# Nanobody design against a transposase domain

The target is the transposase IS110-like N-terminal domain-containing protein from Actinomycetes.

Target sequence: MIYRGCLHVPRMIVGVNTHKDEHVAVVVDKLGVRIGQRNLPTTNTGYVGLEHWASSLGEIDAFGVEGTGSYGAGLARFLRSQGHKVIEVNRPDRSARRRLGKSDAL

Starting nanobody, numbered sequentially along the chain: EVQLQASGGGLVQPGGSLRLSCAASGITSGILKMSWYRQAPGKQREVVATIYNMGLAGYQDSVEGRFTISRDMAKNTVYLQMNSLKPEDTAVYFCNARVRLREAEDYWGQGTQVTVSS

Modelled complex:
């Protein structure tokens, strides 16, 4: 029945700062309000945990990932393999939101 | 095209257990992950547990340690073992598959009711 409603789930952008041993994910809504933050290991288990956790907060429009050719490469590859839009960004939480267009930005 | 059949819901006392099943049929070769979602009355749908094609699993914080998602590849069936059930787990549970065709798409099964009540 979920598919048949007119309900809108929260639409979100996930910004990820990437490091050698851990990634820091920040979830923001369309207004730029931070919904949550979580640190996850730079491992396949960490990538799974990040995607699952972020999905639990709402509908993900895109991931803005730092360093998709370096420390973020593993995460970017995983997220793309799961069908997510991944944008390489310098300031993930802000840049990804801007690139997707903020129709409800004031 | 993938069809999903969920079953195994029911009424159980707090502390009890249930096992949900989700059988996938049709063209299943492109399945990337399968998930259980739940929706309580008046609340938004939320992801509970996911099993990825590589075999790893992810869990919502509130169910980790109590719920286990698993897969029988021969039967194309995903299970959710729910232990130590709480009234807060009362919801309609839905099976989902994310499938890579031309683009990634979500397919949904019919819901199965889980009720945890004294």
């Amino acid at each position: 029945m979920i598919y048949r409603g007119c309900l809108h789930v929260p639409r979100m952008i996930v910004g990820v700062n990437t490091h050698k041993d851990e990634h820091v994910a920040v979830v923001v809504d369309k207004l730029g309000v931070r919904i949550g933050q979580r640190n996850l290991p730079t491992t396949n288990t960490g990538y799974v945990g990040l995607e699952h956790w972020a999905s639990s907060l709402g509908e993900i429009d895109a991931f803005g990932v730092e360093g998709t050719g370096s420390y973020g490469a593993g995460l970017a590859r995983f997220l793309r393999s799961q069908g997510h839009k991944v944008i390489e960004v310098n300031r993930p939480d802000r840049s990804a939101r801007r690139r997707l267009g903020k129709s409800d930005a004031l | 095209e993938v069809q999903l059949q969920a079953s195994g819901g029911g009424l159980v006392q707090p502390g009890g257990s249930l096992r949900l099943s989700c059988a996938a049929s049709g063209i299943t070769s492109g399945i990337l992950k399968m998930s259980w979602y739940r929706q309580a009355p008046g609340k938004q749908r939320e992801v509970v547990a996911t099993i990825y094609n590589m075999g790893l699993a992810g869990y919502q914080d509130s169910v980790e340690g109590r719920f286990t998602i698993s897969r029988d590849m021969a039967k194309n069936t995903v299970y959710l073992q729910m232990n130590s059930l709480k009234p807060e787990d009362t919801a309609v549970y839905f099976c989902n598959a994310r499938v890579r065709l031309r683009e990634a798409e979500d397919y949904w099964g019919q819901g199965t009711q889980v009720t945890v009540s004294s």

Every structure and every change in binding described here is a computed prediction, not a measurement.

## CDR2 and the target's H52

What does T50S do in the binder's CDR2? It gives a better predicted binder, which becomes the incumbent, the best design so far and the base for the next step. Threonine and serine both hydrogen-bond to H52 on a target helix. The contacts alone don't explain the gain, but dropping the methyl group may let the hydroxyl sit more comfortably.

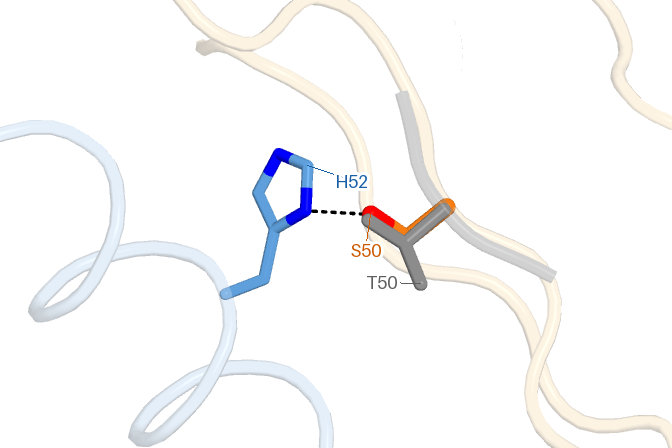
T50S beside target H52, with the old side chain in gray, the new one in orange and target residues in blue. The close-ups each come from a single predicted structure, whose polar contacts are dashed; the discussion ignores those that don't recur across predictions.

What about S50N at the same position? This substitution ranks far worse, and serine stays. Where S50 has a defined hydrogen bond to target H52, the variant has no reliable placement on the target. Asparagine can also hydrogen-bond, so its greater length and different geometry are the likelier problem.

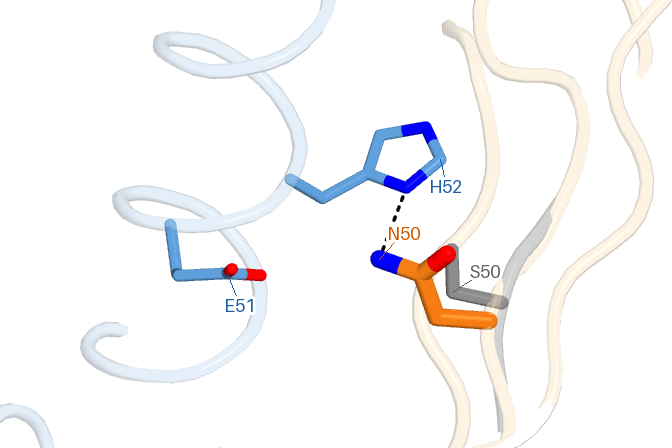
S50N near target E51 and H52.

How does the complex respond to G58A, also in CDR2? The modelled interface improves, and A58 joins the incumbent. Glycine only grazes target V48 and H52, whereas alanine rests against both, probably filling a small gap with its methyl group. Nearby, binder Y52 gains a hydrogen bond to the backbone of target V48.

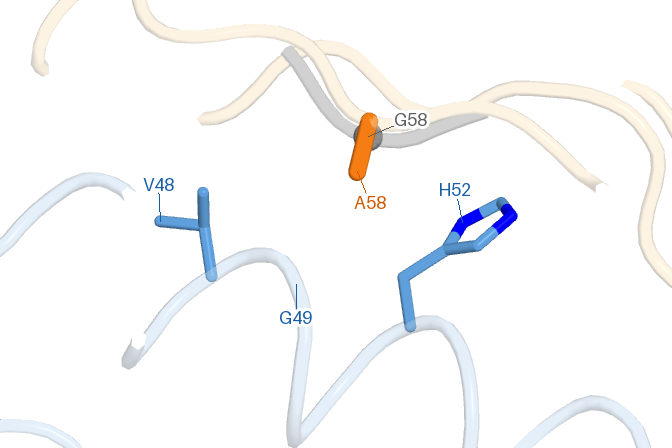
G58A with target V48, G49 and H52.

## The binding loops across the target's helices

What follows from R98S and R100Y together in CDR3? The pair is expected to hurt binding badly and is dropped. In the incumbent, R98 hydrogen-bonds to the backbone of target Q82 and R100 brushes target S81, while the variant settles into no trustworthy arrangement. Losing the R98 bond may matter, but this step cannot separate the two substitutions.

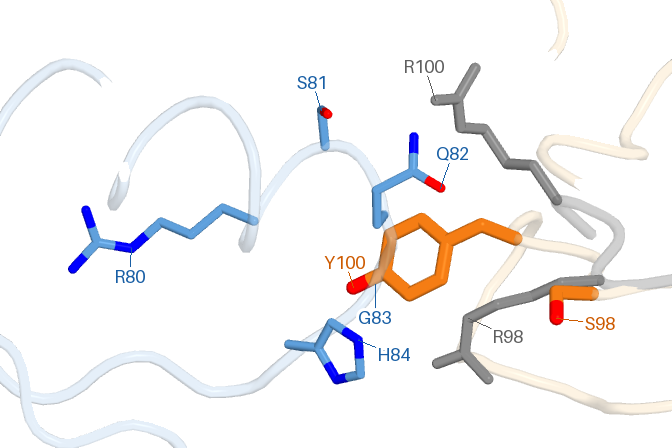
R98S and R100Y, laid onto the earlier design's pose, with target R80, S81, Q82, G83 and H84.

How do S50N and Y52F in CDR2 fare with A104L in CDR3? The result is a poorer predicted binder, so the incumbent stands. N50 keeps the hydrogen bond to target H52, and L104 lies more fully against target G83 than alanine does. F52 still contacts target V48, E51, F78 and Q82, but lacks tyrosine's hydrogen bonds to E51 and to the backbone of V48 and H52. Binder R98 also loses its bond to target Q82. These polar losses plausibly contribute, though they leave unexplained why the setback is smaller than with S50N alone.

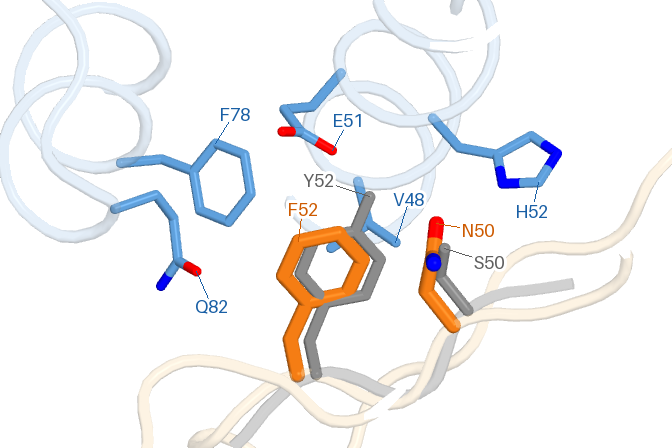
Y52F and S50N among target V48, E51, H52, F78 and Q82.

What happens when L32R in CDR1 is combined with N53R and A58I in CDR2? The combination ranks far worse and is discarded. Beforehand, L32 leans on target Q82, N53 just reaches it, and A58 fits against target V48 and H52. Afterwards the complex is too uncertain for contacts to be read. Isoleucine may overfill alanine's space, or the arginines may crowd Q82, but neither idea is tested alone.

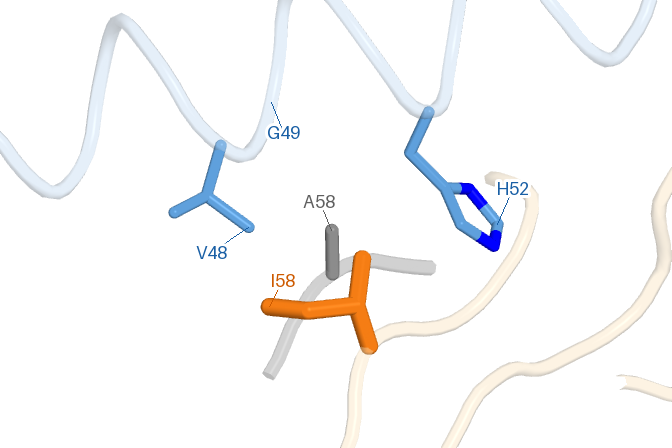
A58I next to target V48, G49 and H52.

Does L56V in CDR2 make a difference? It is predicted to destabilize the complex greatly, and leucine is retained. Leucine spans target N44 and V48, whereas the shorter valine reaches only V48. Both are hydrophobic, so reach and shape seem to be what counts here. A substitution that looks conservative can still have a large predicted cost.

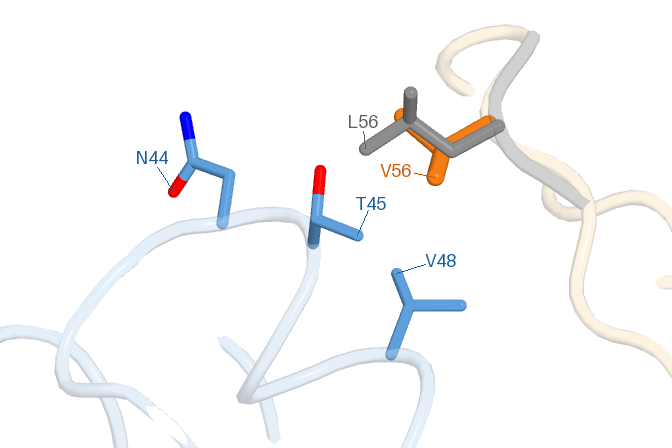
L56V with target N44, T45 and V48.

What is the effect of L32V in CDR1 together with M54N in CDR2? The pair is expected to help, and both enter the incumbent. V32 preserves leucine's contact with target Q82. N54 gives up methionine's packing against target F78 and only skims it and V48. Meanwhile, binder R100 and A104 close onto target G83. The gain may come from this reseating of CDR3, though neither substitution can take the credit alone.

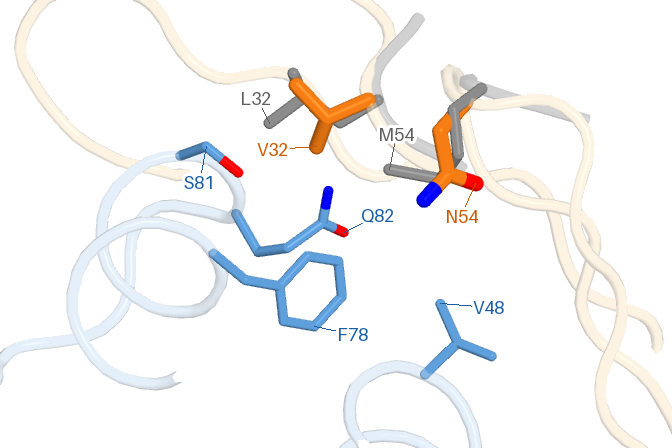
L32V and M54N with target V48, F78, S81 and Q82.

Where do S50A and N54R, both in CDR2, leave the design? The modelled interface deteriorates sharply, and neither is kept. Alanine has no hydroxyl to continue serine's hydrogen bond with target H52. R54 trades faint contacts with target V48 and F78 for a faint one with N44. Binder Y52 also loses its bonds to the backbone of target V48 and H52. Serine may help hold this region in register, but the arginine could share the blame.

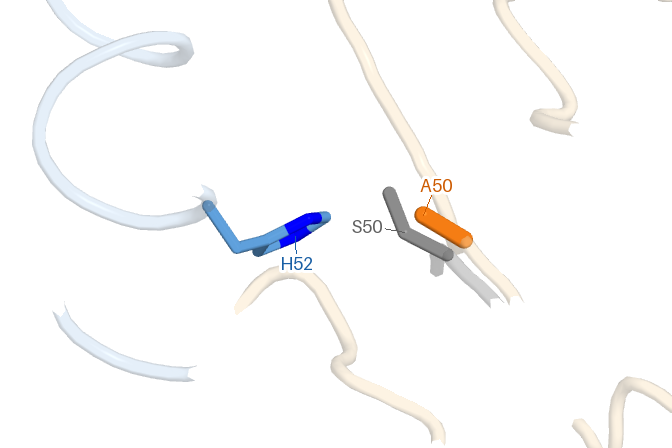
S50A beside target H52.

## CDR1 and the target's E51 and Q82

What does G30S do in CDR1? The variant ranks about the same, and the incumbent keeps its glycine. Neither residue makes lasting contact with the target, which probably explains why a small added side chain goes unnoticed.

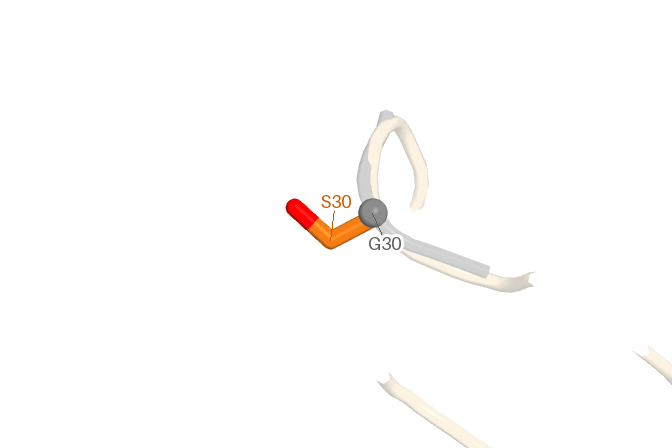
G30S, with no target residue close enough to be drawn.

How does V32S, further along the loop, compare? It makes a poorer predicted binder, so valine stays. Valine sits against target Q82, which the smaller, polar serine hardly reaches. In CDR3, R98 and R100 lose their hydrogen bonds to the backbone of target Q82 and R80 respectively, and A104 no longer packs against target G83. Some nonpolar bulk at position 32 appears to support the neighbouring loop.

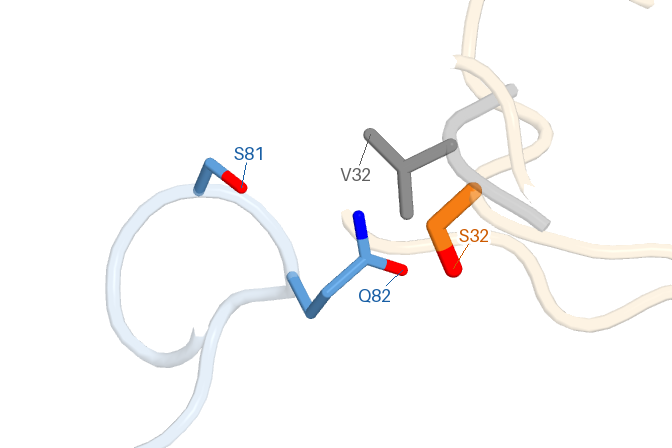
V32S near target S81 and Q82.

And K33G, next door? This substitution is expected to hurt a great deal and is not carried forward. Lysine forms a salt bridge with target E51, while glycine manages only a glancing contact with target Q82. Binder Y52 also loses its bond to the backbone of target H52. Binder R98 picks up a salt bridge to E51 and a hydrogen bond to target H84, but a charge supplied from CDR3 apparently cannot replace the lysine.

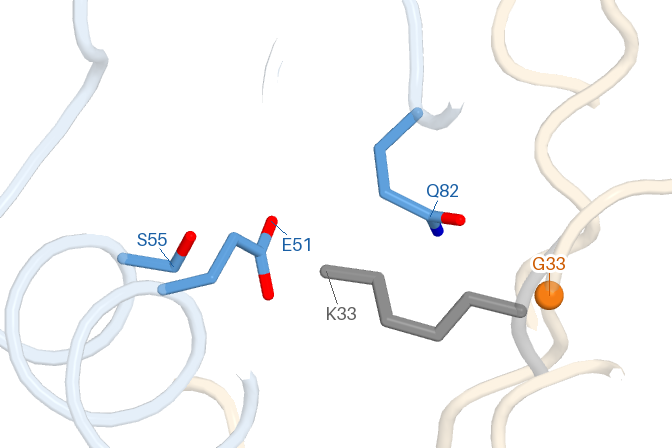
K33G with target E51, S55 and Q82.

## The helical face and the loop at G83

What comes of pairing S50N with A58Y in CDR2? The design ranks far worse, leaving the incumbent unchanged. S50 hydrogen-bonds to target H52 and A58 nestles against V48 and H52, but with the larger residues no dependable binding mode emerges. Tyrosine may be too big for this spot. However, S50N alone does similar damage, so tyrosine's own effect is unknown.

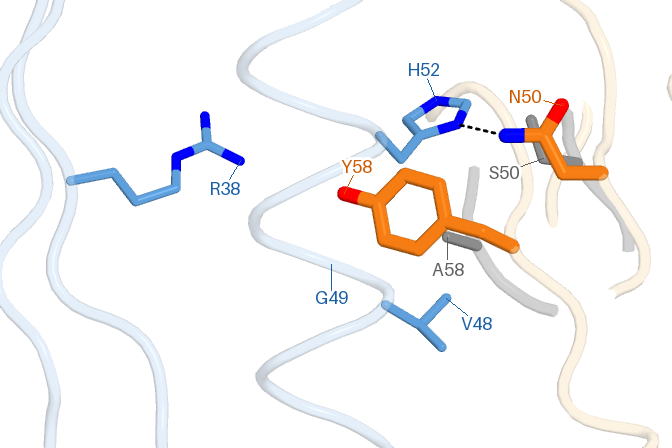
A58Y and S50N with target R38, V48, G49 and H52.

How does CDR3 take R100L, A104V and D106N together? They are predicted to stabilize the complex, and all three pass into the incumbent. L100 stays against target G83 but gives up arginine's contact with S81 and its bond to the R80 backbone. V104 meets G83 as alanine does, and position 106 has no persistent target contact before or after. The backbone of binder V32 gains a hydrogen bond to target Q82. Nonpolar side chains may suit the surface exposed by a glycine, though the individual contributions are unresolved.

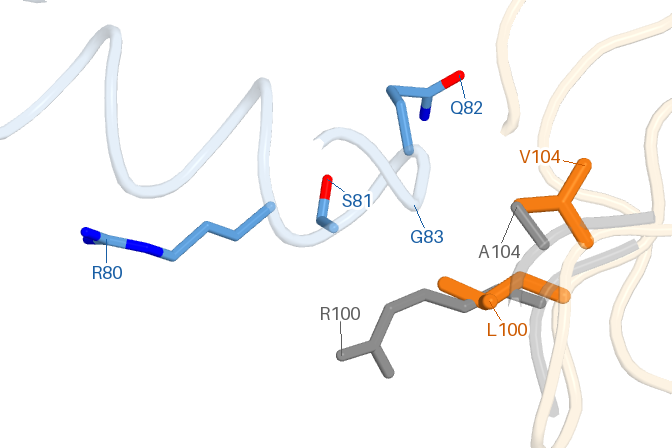
R100L and A104V with target R80, S81, Q82 and G83.

What does Y52K do back in CDR2? It yields a far poorer predicted binder, and tyrosine remains. Tyrosine lies among target V48, E51, F78 and Q82, hydrogen-bonding to E51 and to the backbone of V48 and H52. The lysine variant cannot be placed with any certainty. Lysine could in principle pair with E51, but a flexible, charged chain is probably no substitute for the broad ring.

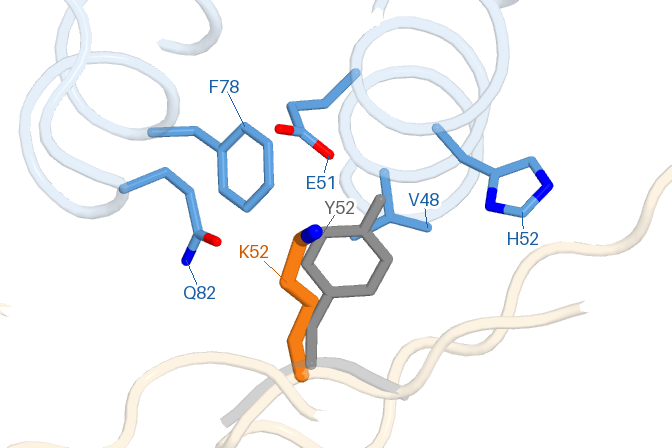
Y52K, laid onto the earlier design's pose, with target V48, E51, H52, F78 and Q82.

Does L100S in CDR3 change the picture? Predicted binding is essentially unchanged, and the incumbent keeps leucine. Leucine's packing against target G83 gives way to light contact with Q82 and G83. That packing therefore seems to contribute little by itself.

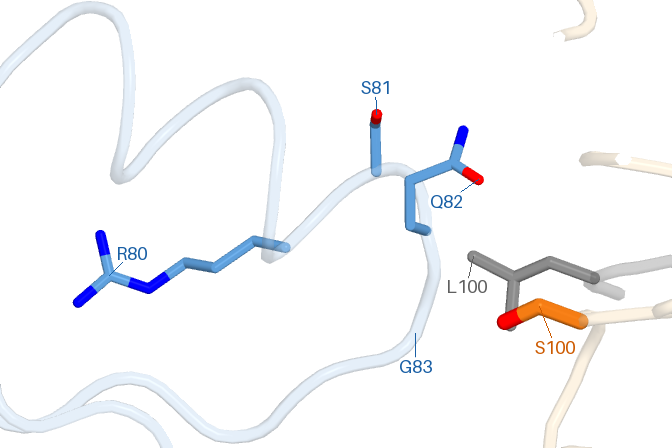
L100S near target R80, S81, Q82 and G83.

What if S50N in CDR2 accompanies L100G and V104W in CDR3? The modelled interface deteriorates severely, and the set is dropped. N50 still hydrogen-bonds to target H52, and W104 keeps the contact with target G83 while adding a bond to its backbone. G100 loses touch with the target, and binder V32 loses its backbone bond to target Q82. S50N is a suspect given its earlier showing, but this step does not isolate it.

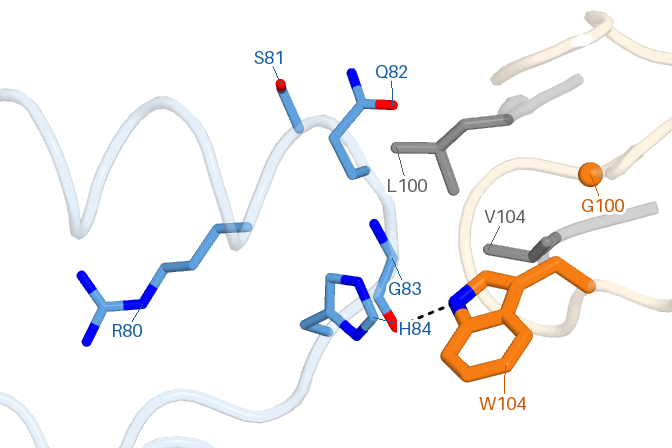
V104W and L100G with target R80, S81, Q82, G83 and H84.

How does L100I fare on its own? It is expected neither to help nor to hurt, so leucine stays. Isoleucine extends leucine's contact with target G83 to Q82 as well, while the backbone bond from binder V32 to Q82 disappears. The changes may offset each other, or both may simply be minor.

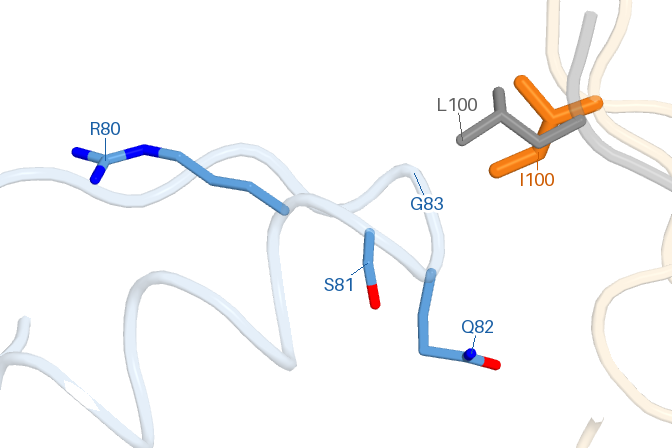
L100I with target R80, S81, Q82 and G83.

What does R98K bring to CDR3? It ranks level with the incumbent, which retains arginine. Lysine preserves the hydrogen bond to the backbone of target Q82 and adds a salt bridge to target E51. The new pairing may be worth little because binder K33 already engages that glutamate.

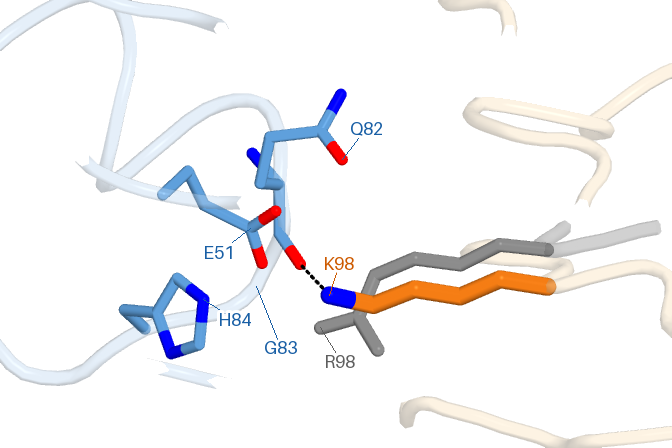
R98K with target E51, Q82, G83 and H84.

## The whole interface

The best design overall carries L32V, T50S, M54N, G58A, R100L, A104V and D106N. It is a far better predicted binder than the starting nanobody, and its interface is modelled with confidence.

Final sequence: EVQLQASGGGLVQPGGSLRLSCAASGITSGIVKMSWYRQAPGKQREVVASIYNNGLAAYQDSVEGRFTISRDMAKNTVYLQMNSLKPEDTAVYFCNARVLLREVENYWGQGTQVTVSS

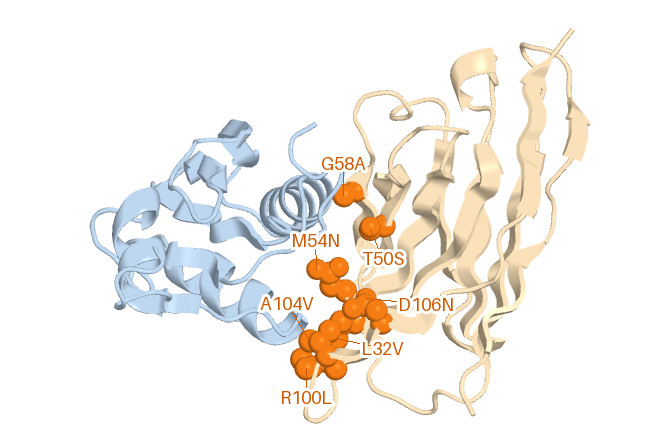
The final complex, with the target in pale blue, the binder in pale orange and side chains that differ from the start as orange spheres.

The predictions favor a binder that closely fits the target's helical surface around V48, E51, H52, F78 and Q82. Single substitutions point most clearly to tyrosine at binder position 52 for ring packing and hydrogen bonds, lysine at 33 to pair with target E51, and leucine at 56 to reach target N44 and V48. Beside target H52, they favor small residues: serine at 50 and alanine at 58.

Toward target Q82 and G83, the favored designs have a nonpolar residue such as valine at 32 and either arginine or lysine at 98. Position 100 accepts leucine, isoleucine or serine about equally. Binder N54, V104 and N106 arrive only in combinations, so their separate value is unknown. The final model also has binder N53 bonding to target Q82, V47 and Q60 meeting target H52, and D61 pairing with target R38, though no step tests these alone.

The predictions argue against asparagine at 50, lysine in place of the ring at 52, removing the side chain at 33, shortening 56 to valine and serine at 32. Bulky residues at 58 also look risky, although they appear only alongside other substitutions.